# Minibinder variants against a Vibrionaceae helix-turn-helix regulator

The binder covers a largely helical surface of its target, a helix-turn-helix transcriptional regulator from Vibrionaceae. Part of this surface is a hydrophobic stretch along the target's C-terminal helix. The rest lies nearer the middle of the chain, where nonpolar side chains mix with charged ones.

Target sequence: MSRVDPIVYVLRRYRENKGISQDKMSVLTGISVSTIQRIESGRSDMKLSQYRSYLAVLEMSDMDVSIALFSHEFVTEKDVAAMARKFPLRVKQVIVRFLDELADVFKE

Starting binder: SREFRKSVALLERLQRDLRAIAEEYDDPGIVTGAFAVVYAAMFSMPDPEARRIALEAFEEFAEELRRQ

The binder has three helices. Helix 1 runs along the target from R90 to F106 and also reaches target R52 and D62. Helix 2 touches both regions, including target Y51, S66, F70, I95 and F98, while helix 3 covers target M63 and contacts target F106.

All structures and binding changes here are computed, reflecting a model's assessment of each interface rather than measurement. Mutations are always in the binder, and each variant is compared with its parent, the best design up to that point.

## 1. S7F, D26W and I53W

S7 in helix 1 grazes target L102, V105 and F106. Loop residue D26 hydrogen-bonds to the backbone of target L48, and I53 in helix 3 rests on target F106.

The variant is predicted to bind far worse, and the starting design remains the parent. No reliable pose emerges, so the new contacts are unknown. Two added aromatic rings may crowd target F106, and tryptophan cannot accept a hydrogen bond as aspartate does, but no single mutation can be blamed.

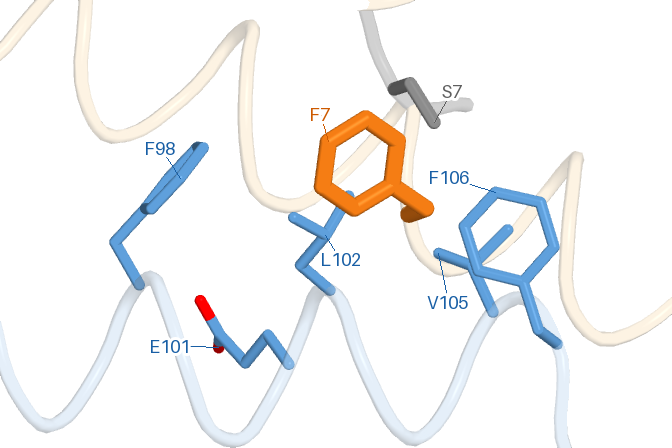
S7F, laid onto the parent's pose near target F98, E101, L102, V105 and F106, with the old side chain gray, the new one orange and target residues blue. Dashes in these pictures mark polar contacts in a single prediction; some don't hold up in repeat predictions, and the text doesn't count them.

## 2. T32V

T32 in helix 2 sits against target Y51, D62 and V65, and its backbone hydrogen-bonds to target S66.

With valine here, the design is predicted to bind better, and T32V is carried forward. V32 keeps the backbone bond and the packing against target Y51 and V65, and meets target I7 in place of D62. Valine has nearly threonine's shape, with a methyl replacing the hydroxyl, which probably suits these mostly nonpolar neighbors.

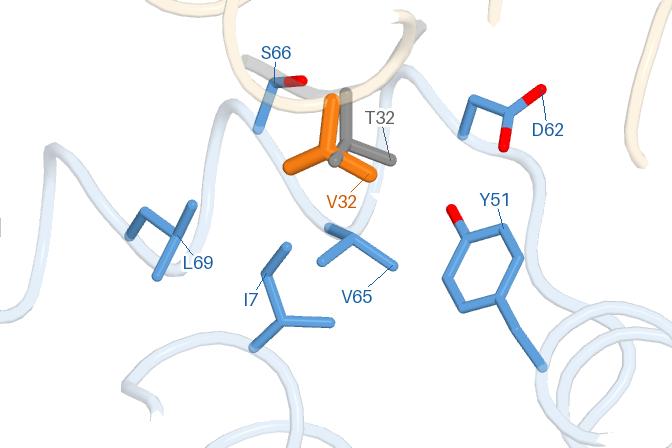
T32V among target I7, Y51, D62, V65, S66 and L69.

## 3. S7V and R13Y

Both positions lie in helix 1. S7 is in slight contact with target L102, V105 and F106, while R13 forms a salt bridge with target E101 close to the positive target R97.

Predicted binding is about the same, so the parent stays. V7 packs against target L102 and F106, but Y13 finds no lasting partner, and binder L10, L14 and A62 lose contact with target L102, V94 and M63, respectively. The gains and losses may cancel.

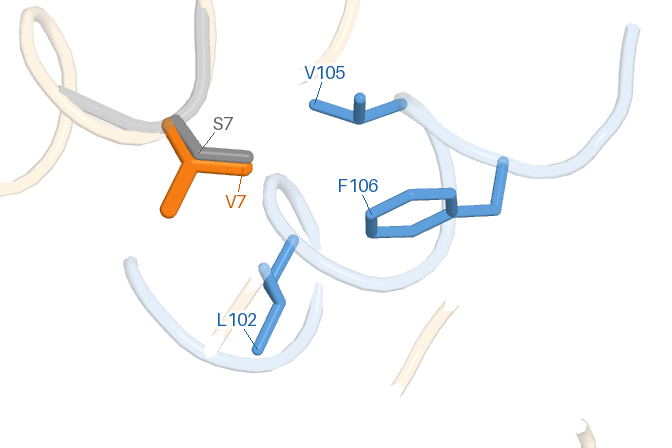
S7V beside target L102, V105 and F106.

## 4. Y25R and A36T

Y25 ends helix 1 against target P88, and A36 in helix 2 touches target S66.

The pair makes little difference to predicted binding and is not kept. R25 still lies on target P88, while T36 hydrogen-bonds to target S66 and reaches target V75. A new hydrogen bond often yields little because its partners must give up bonds to water, which may be the case here.

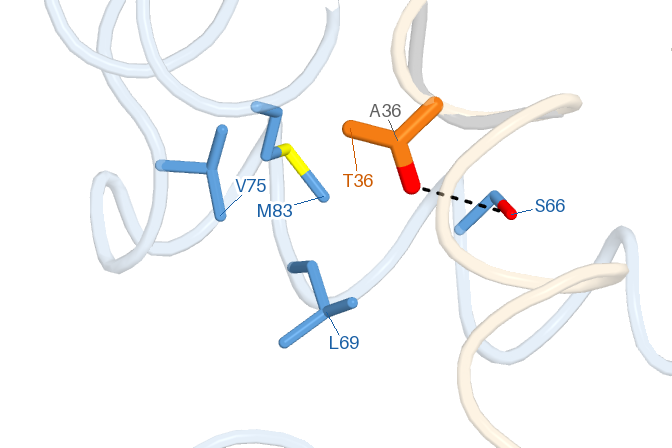
A36T with target S66, L69, V75 and M83.

## 5. V37M

V37 in helix 2 only brushes target V80, F87 and I95.

The variant is predicted to bind about as well as the parent, which is retained. The longer methionine settles against target V80, A84 and F87. The cost of ordering its flexible side chain may offset the added packing.

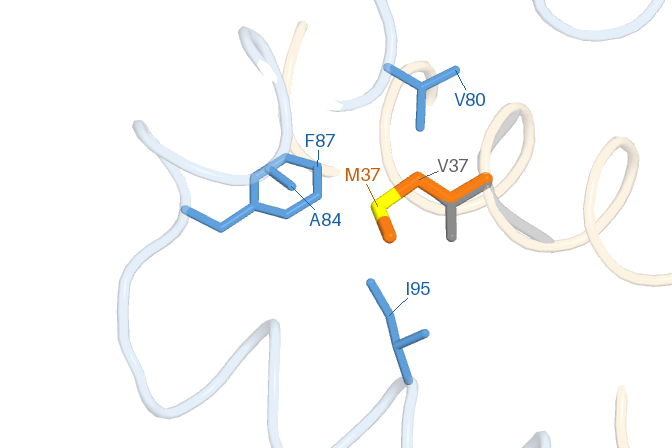
V37M with target V80, A84, F87 and I95.

## 6. A40I

A40, a turn further along helix 2, lies against target F70.

Predicted binding hardly moves, and alanine stays. I40 keeps the contact with target F70 and extends to target E77 and V80. There appears to be room for a larger side chain, though the contacts do not explain why filling it brings no benefit.

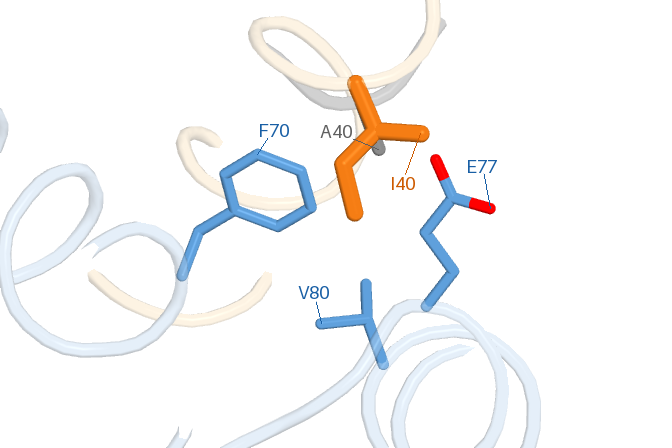
A40I near target F70, E77 and V80.

## 7. Q15H and F61V

Q15 in helix 1 just reaches target D62, and F61 in helix 3 leans on target M63.

This variant is predicted to bind far better and becomes the parent. H15 hydrogen-bonds to target D62 and V61 still contacts target M63, although binder L10 loses target L102 and binder A62 loses target M63. Histidine may give the aspartate a well-placed donor, and the smaller valine may let helix 3 fit more easily around the methionine. Either mutation, or both, could account for the gain.

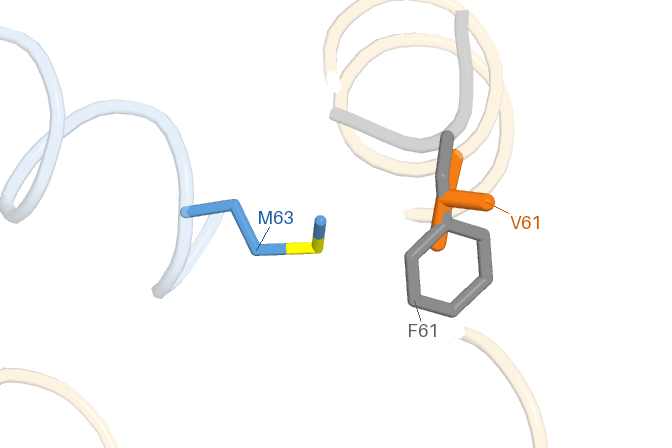
F61V next to target M63.

## 8. E23G, D26P and A41L

E23 in helix 1 touches target L48 and forms a salt bridge with target R52. D26 in the loop bonds to the backbone of target L48, and A41 in helix 2 skims target L99.

The variant is predicted to bind much like the parent, and none of its mutations is kept. The salt bridge and hydrogen bond disappear, while L41 packs against target V80 and L99. Contacts also shift elsewhere, with target V91 gaining binder L18 and losing binder I30. New packing may compensate for the polar losses, or those bonds may contribute little.

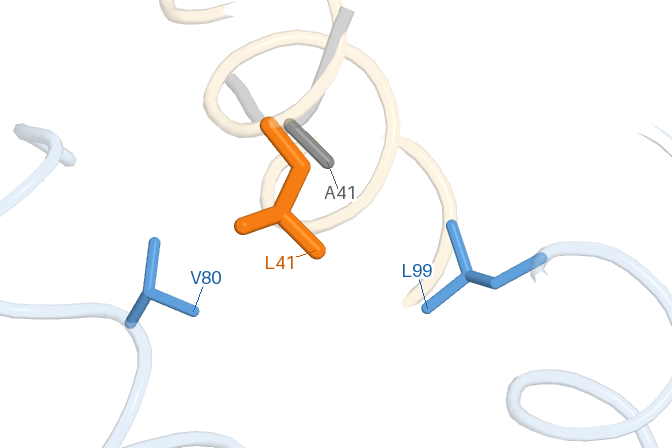
A41L with target V80 and L99.

## 9. R19E, A34P and F58Y

R19 in helix 1 places its positive charge near target R52. A34 in helix 2 contacts target I95, and F58 in helix 3 covers target M63 and I67.

Together, the mutations give a design predicted to bind better, and all three pass into the parent. E19 forms a salt bridge with target R52, though it also lies near the negative target D62. P34 touches target F87 as well as I95, and Y58 keeps the phenylalanine's partners. Binder A22 and I30 gain contact with target L48 and P88, respectively.

Turning repulsion into attraction at target R52 is a plausible cause. Proline usually strains a helix, but its compact ring may fit well enough here to repay that cost. Neither effect is tested alone.

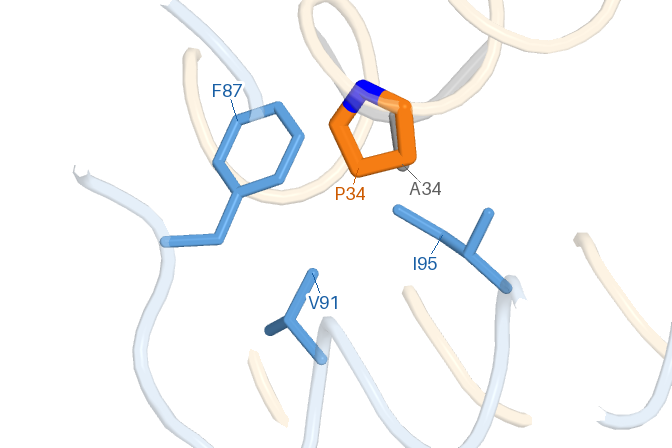
A34P with target F87, V91 and I95.

## 10. L10R, P28F and P34V

L10 in helix 1 lies on target F98 and E101. In helix 2, P28 sits against target L48 and Y51, and P34 against target F87 and I95.

Far worse binding is predicted, so the parent stands. The pose is too uncertain to assign contacts. Arginine may bring a charge into nonpolar packing beside target F98, and phenylalanine may be too large for the space P28 occupies. P34V could also contribute.

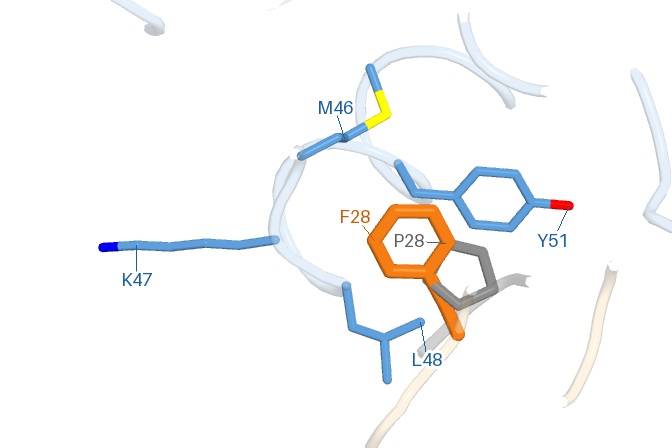
P28F near target M46, K47, L48 and Y51.

## 11. I21T, I30Q and Y58R

I21 in helix 1 touches target R90 and V91, and I30 in helix 2 touches target P88 and V91. Y58 in helix 3 spans target M63 and I67.

The result is predicted to bind far worse and is set aside. T21 retains target R90 and Q30 retains target P88, but neither holds target V91, and R58 makes no stable contact. Binder V32 also loses its backbone bond to target S66. Polar replacements probably leave two hydrophobic patches poorly covered, though their shares of the loss cannot be separated.

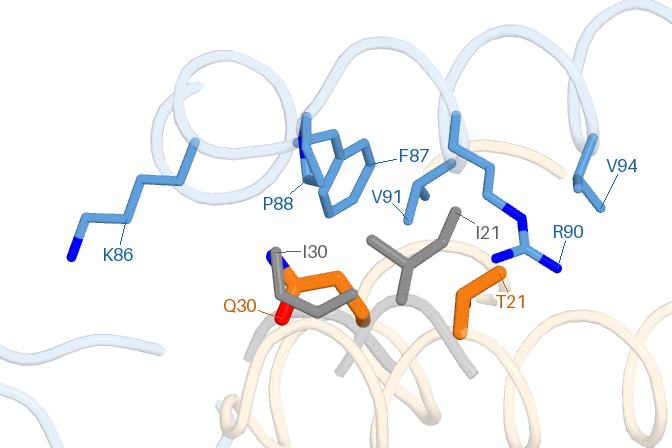
I21T and I30Q with target K86, F87, P88, R90, V91 and V94.

## 12. K6Y

K6, early in helix 1, rests against target V105.

Predicted binding is essentially unchanged, and lysine is retained. Y6 touches the same valine, while binder V32 picks up target L69 and binder A54 picks up target F106. At this edge of the interface, an aromatic ring seems to serve no better than lysine's hydrocarbon stem.

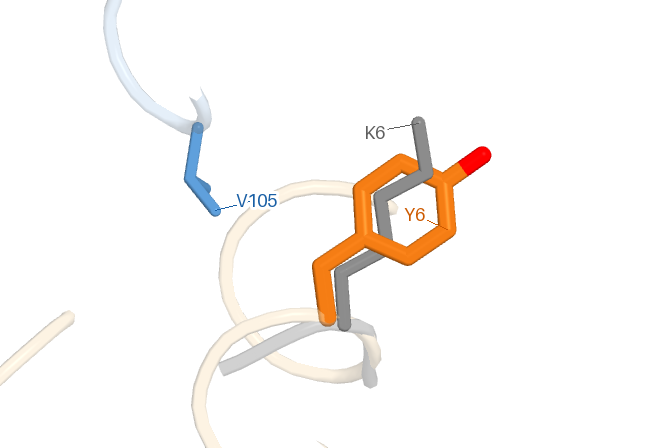
K6Y beside target V105.

## 13. R13D

R13 in helix 1 pairs with target E101 while sitting near target R97.

With the charge reversed, the design is predicted to bind about equally well, and the parent is kept. D13 has no persistent contact with the target. The arginine's attraction and repulsion may roughly balance, so that removing both costs little.

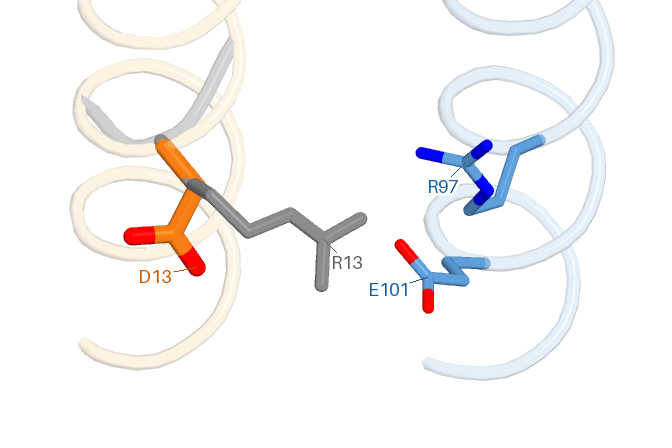
R13D with target R97 and E101.

## 14. H15Q and A62R

H15 in helix 1 hydrogen-bonds to target D62, and A62 in helix 3 touches target M63.

This variant is predicted to bind worse and is dropped. Q15 only grazes target R52 and D62, whereas R62 packs against target M63, D64 and I67 and forms a salt bridge with that aspartate. Binder E23 loses its bridge to target R52. The result fits a useful role for H15, but the bulk of R62 could also be responsible.

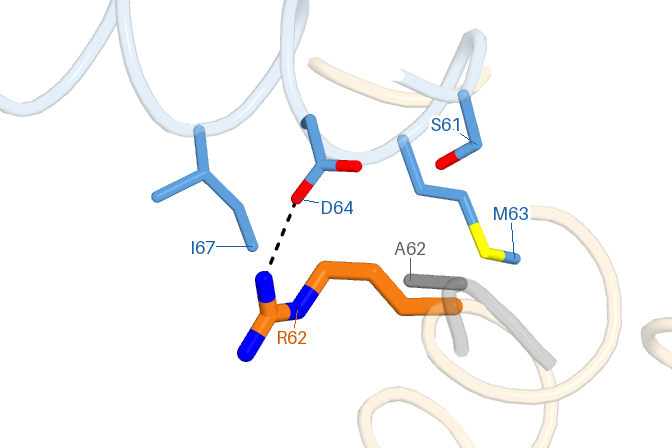
A62R with target S61, M63, D64 and I67.

## 15. R13H, P34M and R66S

R13 in helix 1 bridges to target E101 near target R97, and P34 in helix 2 fits against target F87 and I95. R66 in helix 3 contacts target M60 and forms a salt bridge with target D64.

The combination is predicted to bind far worse, leaving the parent in place. H13 has no steady partner, and S66 keeps target M60 but loses the bridge. M34 adds target V91, yet binder D17, A22 and D26 lose packing against target V94, L48 and K47, respectively. Since position 13 tolerates other replacements, crowding by methionine or loss of the bridge to target D64 seems the likelier cause.

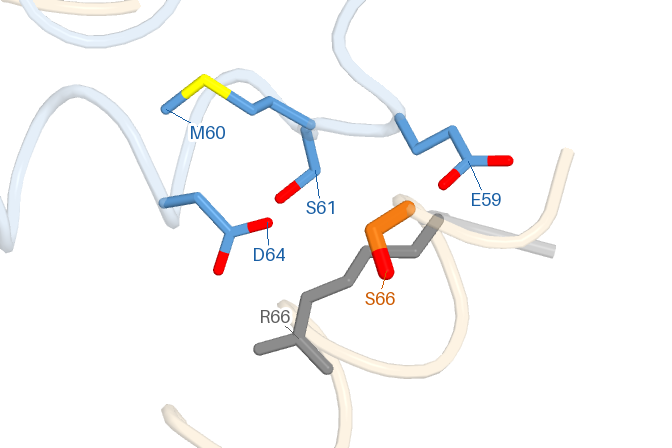
R66S near target E59, M60, S61 and D64.

## 16. A50V

A50 in helix 3 touches target F106.

The variant is predicted to bind neither better nor worse, and it is not carried forward. V50 keeps that contact, while binder M45 shifts from target F106 to L102 and binder M42 loses target F98. The extra bulk appears to redistribute packing without improving it.

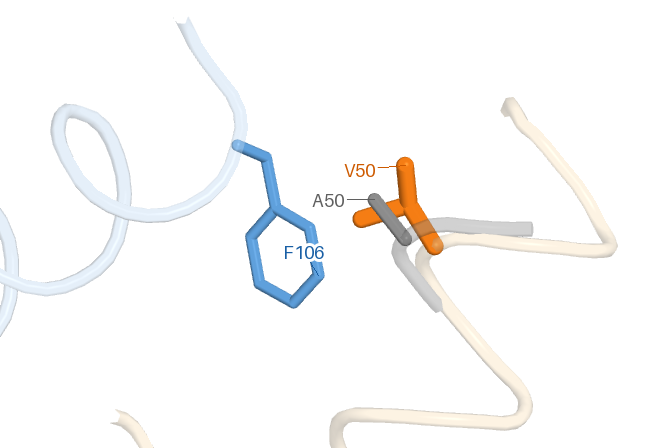
A50V beside target F106.

## The best design and what the predictions favor

The best design is variant 9, which carries Q15H, R19E, T32V, A34P, F58Y and F61V. It is predicted to bind far better than the start, with a confidently modelled interface.

Final binder: SREFRKSVALLERLHRDLEAIAEEYDDPGIVVGPFAVVYAAMFSMPDPEARRIALEAYEEVAEELRRQ

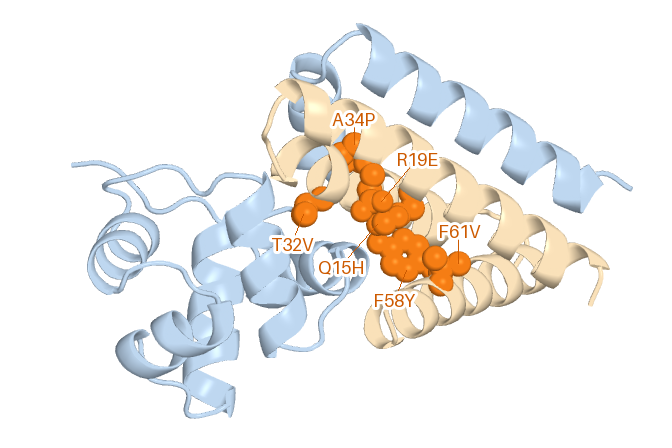
The final complex, with the target pale blue, the binder pale orange and side chains that differ from the start as orange spheres.

The predictions favor broad nonpolar coverage of this target. Binder L10, L11, L14, V38 and M42 surround target F98, binder I21 and I30 cover target V91, and an aromatic residue at binder position 58 lies over target M63 and I67. Valine at position 32, facing target I7, Y51 and V65, is the only improvement isolated by a single mutation. Compact side chains at binder positions 34 and 61 also appear suitable, though that evidence comes from combined mutations.

Among polar contacts, the favored design pairs binder H15 with target D62, binder E19 with target R52, and binder R66 with target D64. Binder positions 6, 13, 37, 40 and 50 each tolerate a substitution with no predicted gain, so extra contact alone is not enough.

The combinations to avoid, according to the predictions, put polar or charged residues at binder positions 10, 21, 30 and 58, add large side chains at 7, 26, 28, 34 and 53, or give up the bonds made by H15 and R66. Each of these cautions rests on variants with several mutations.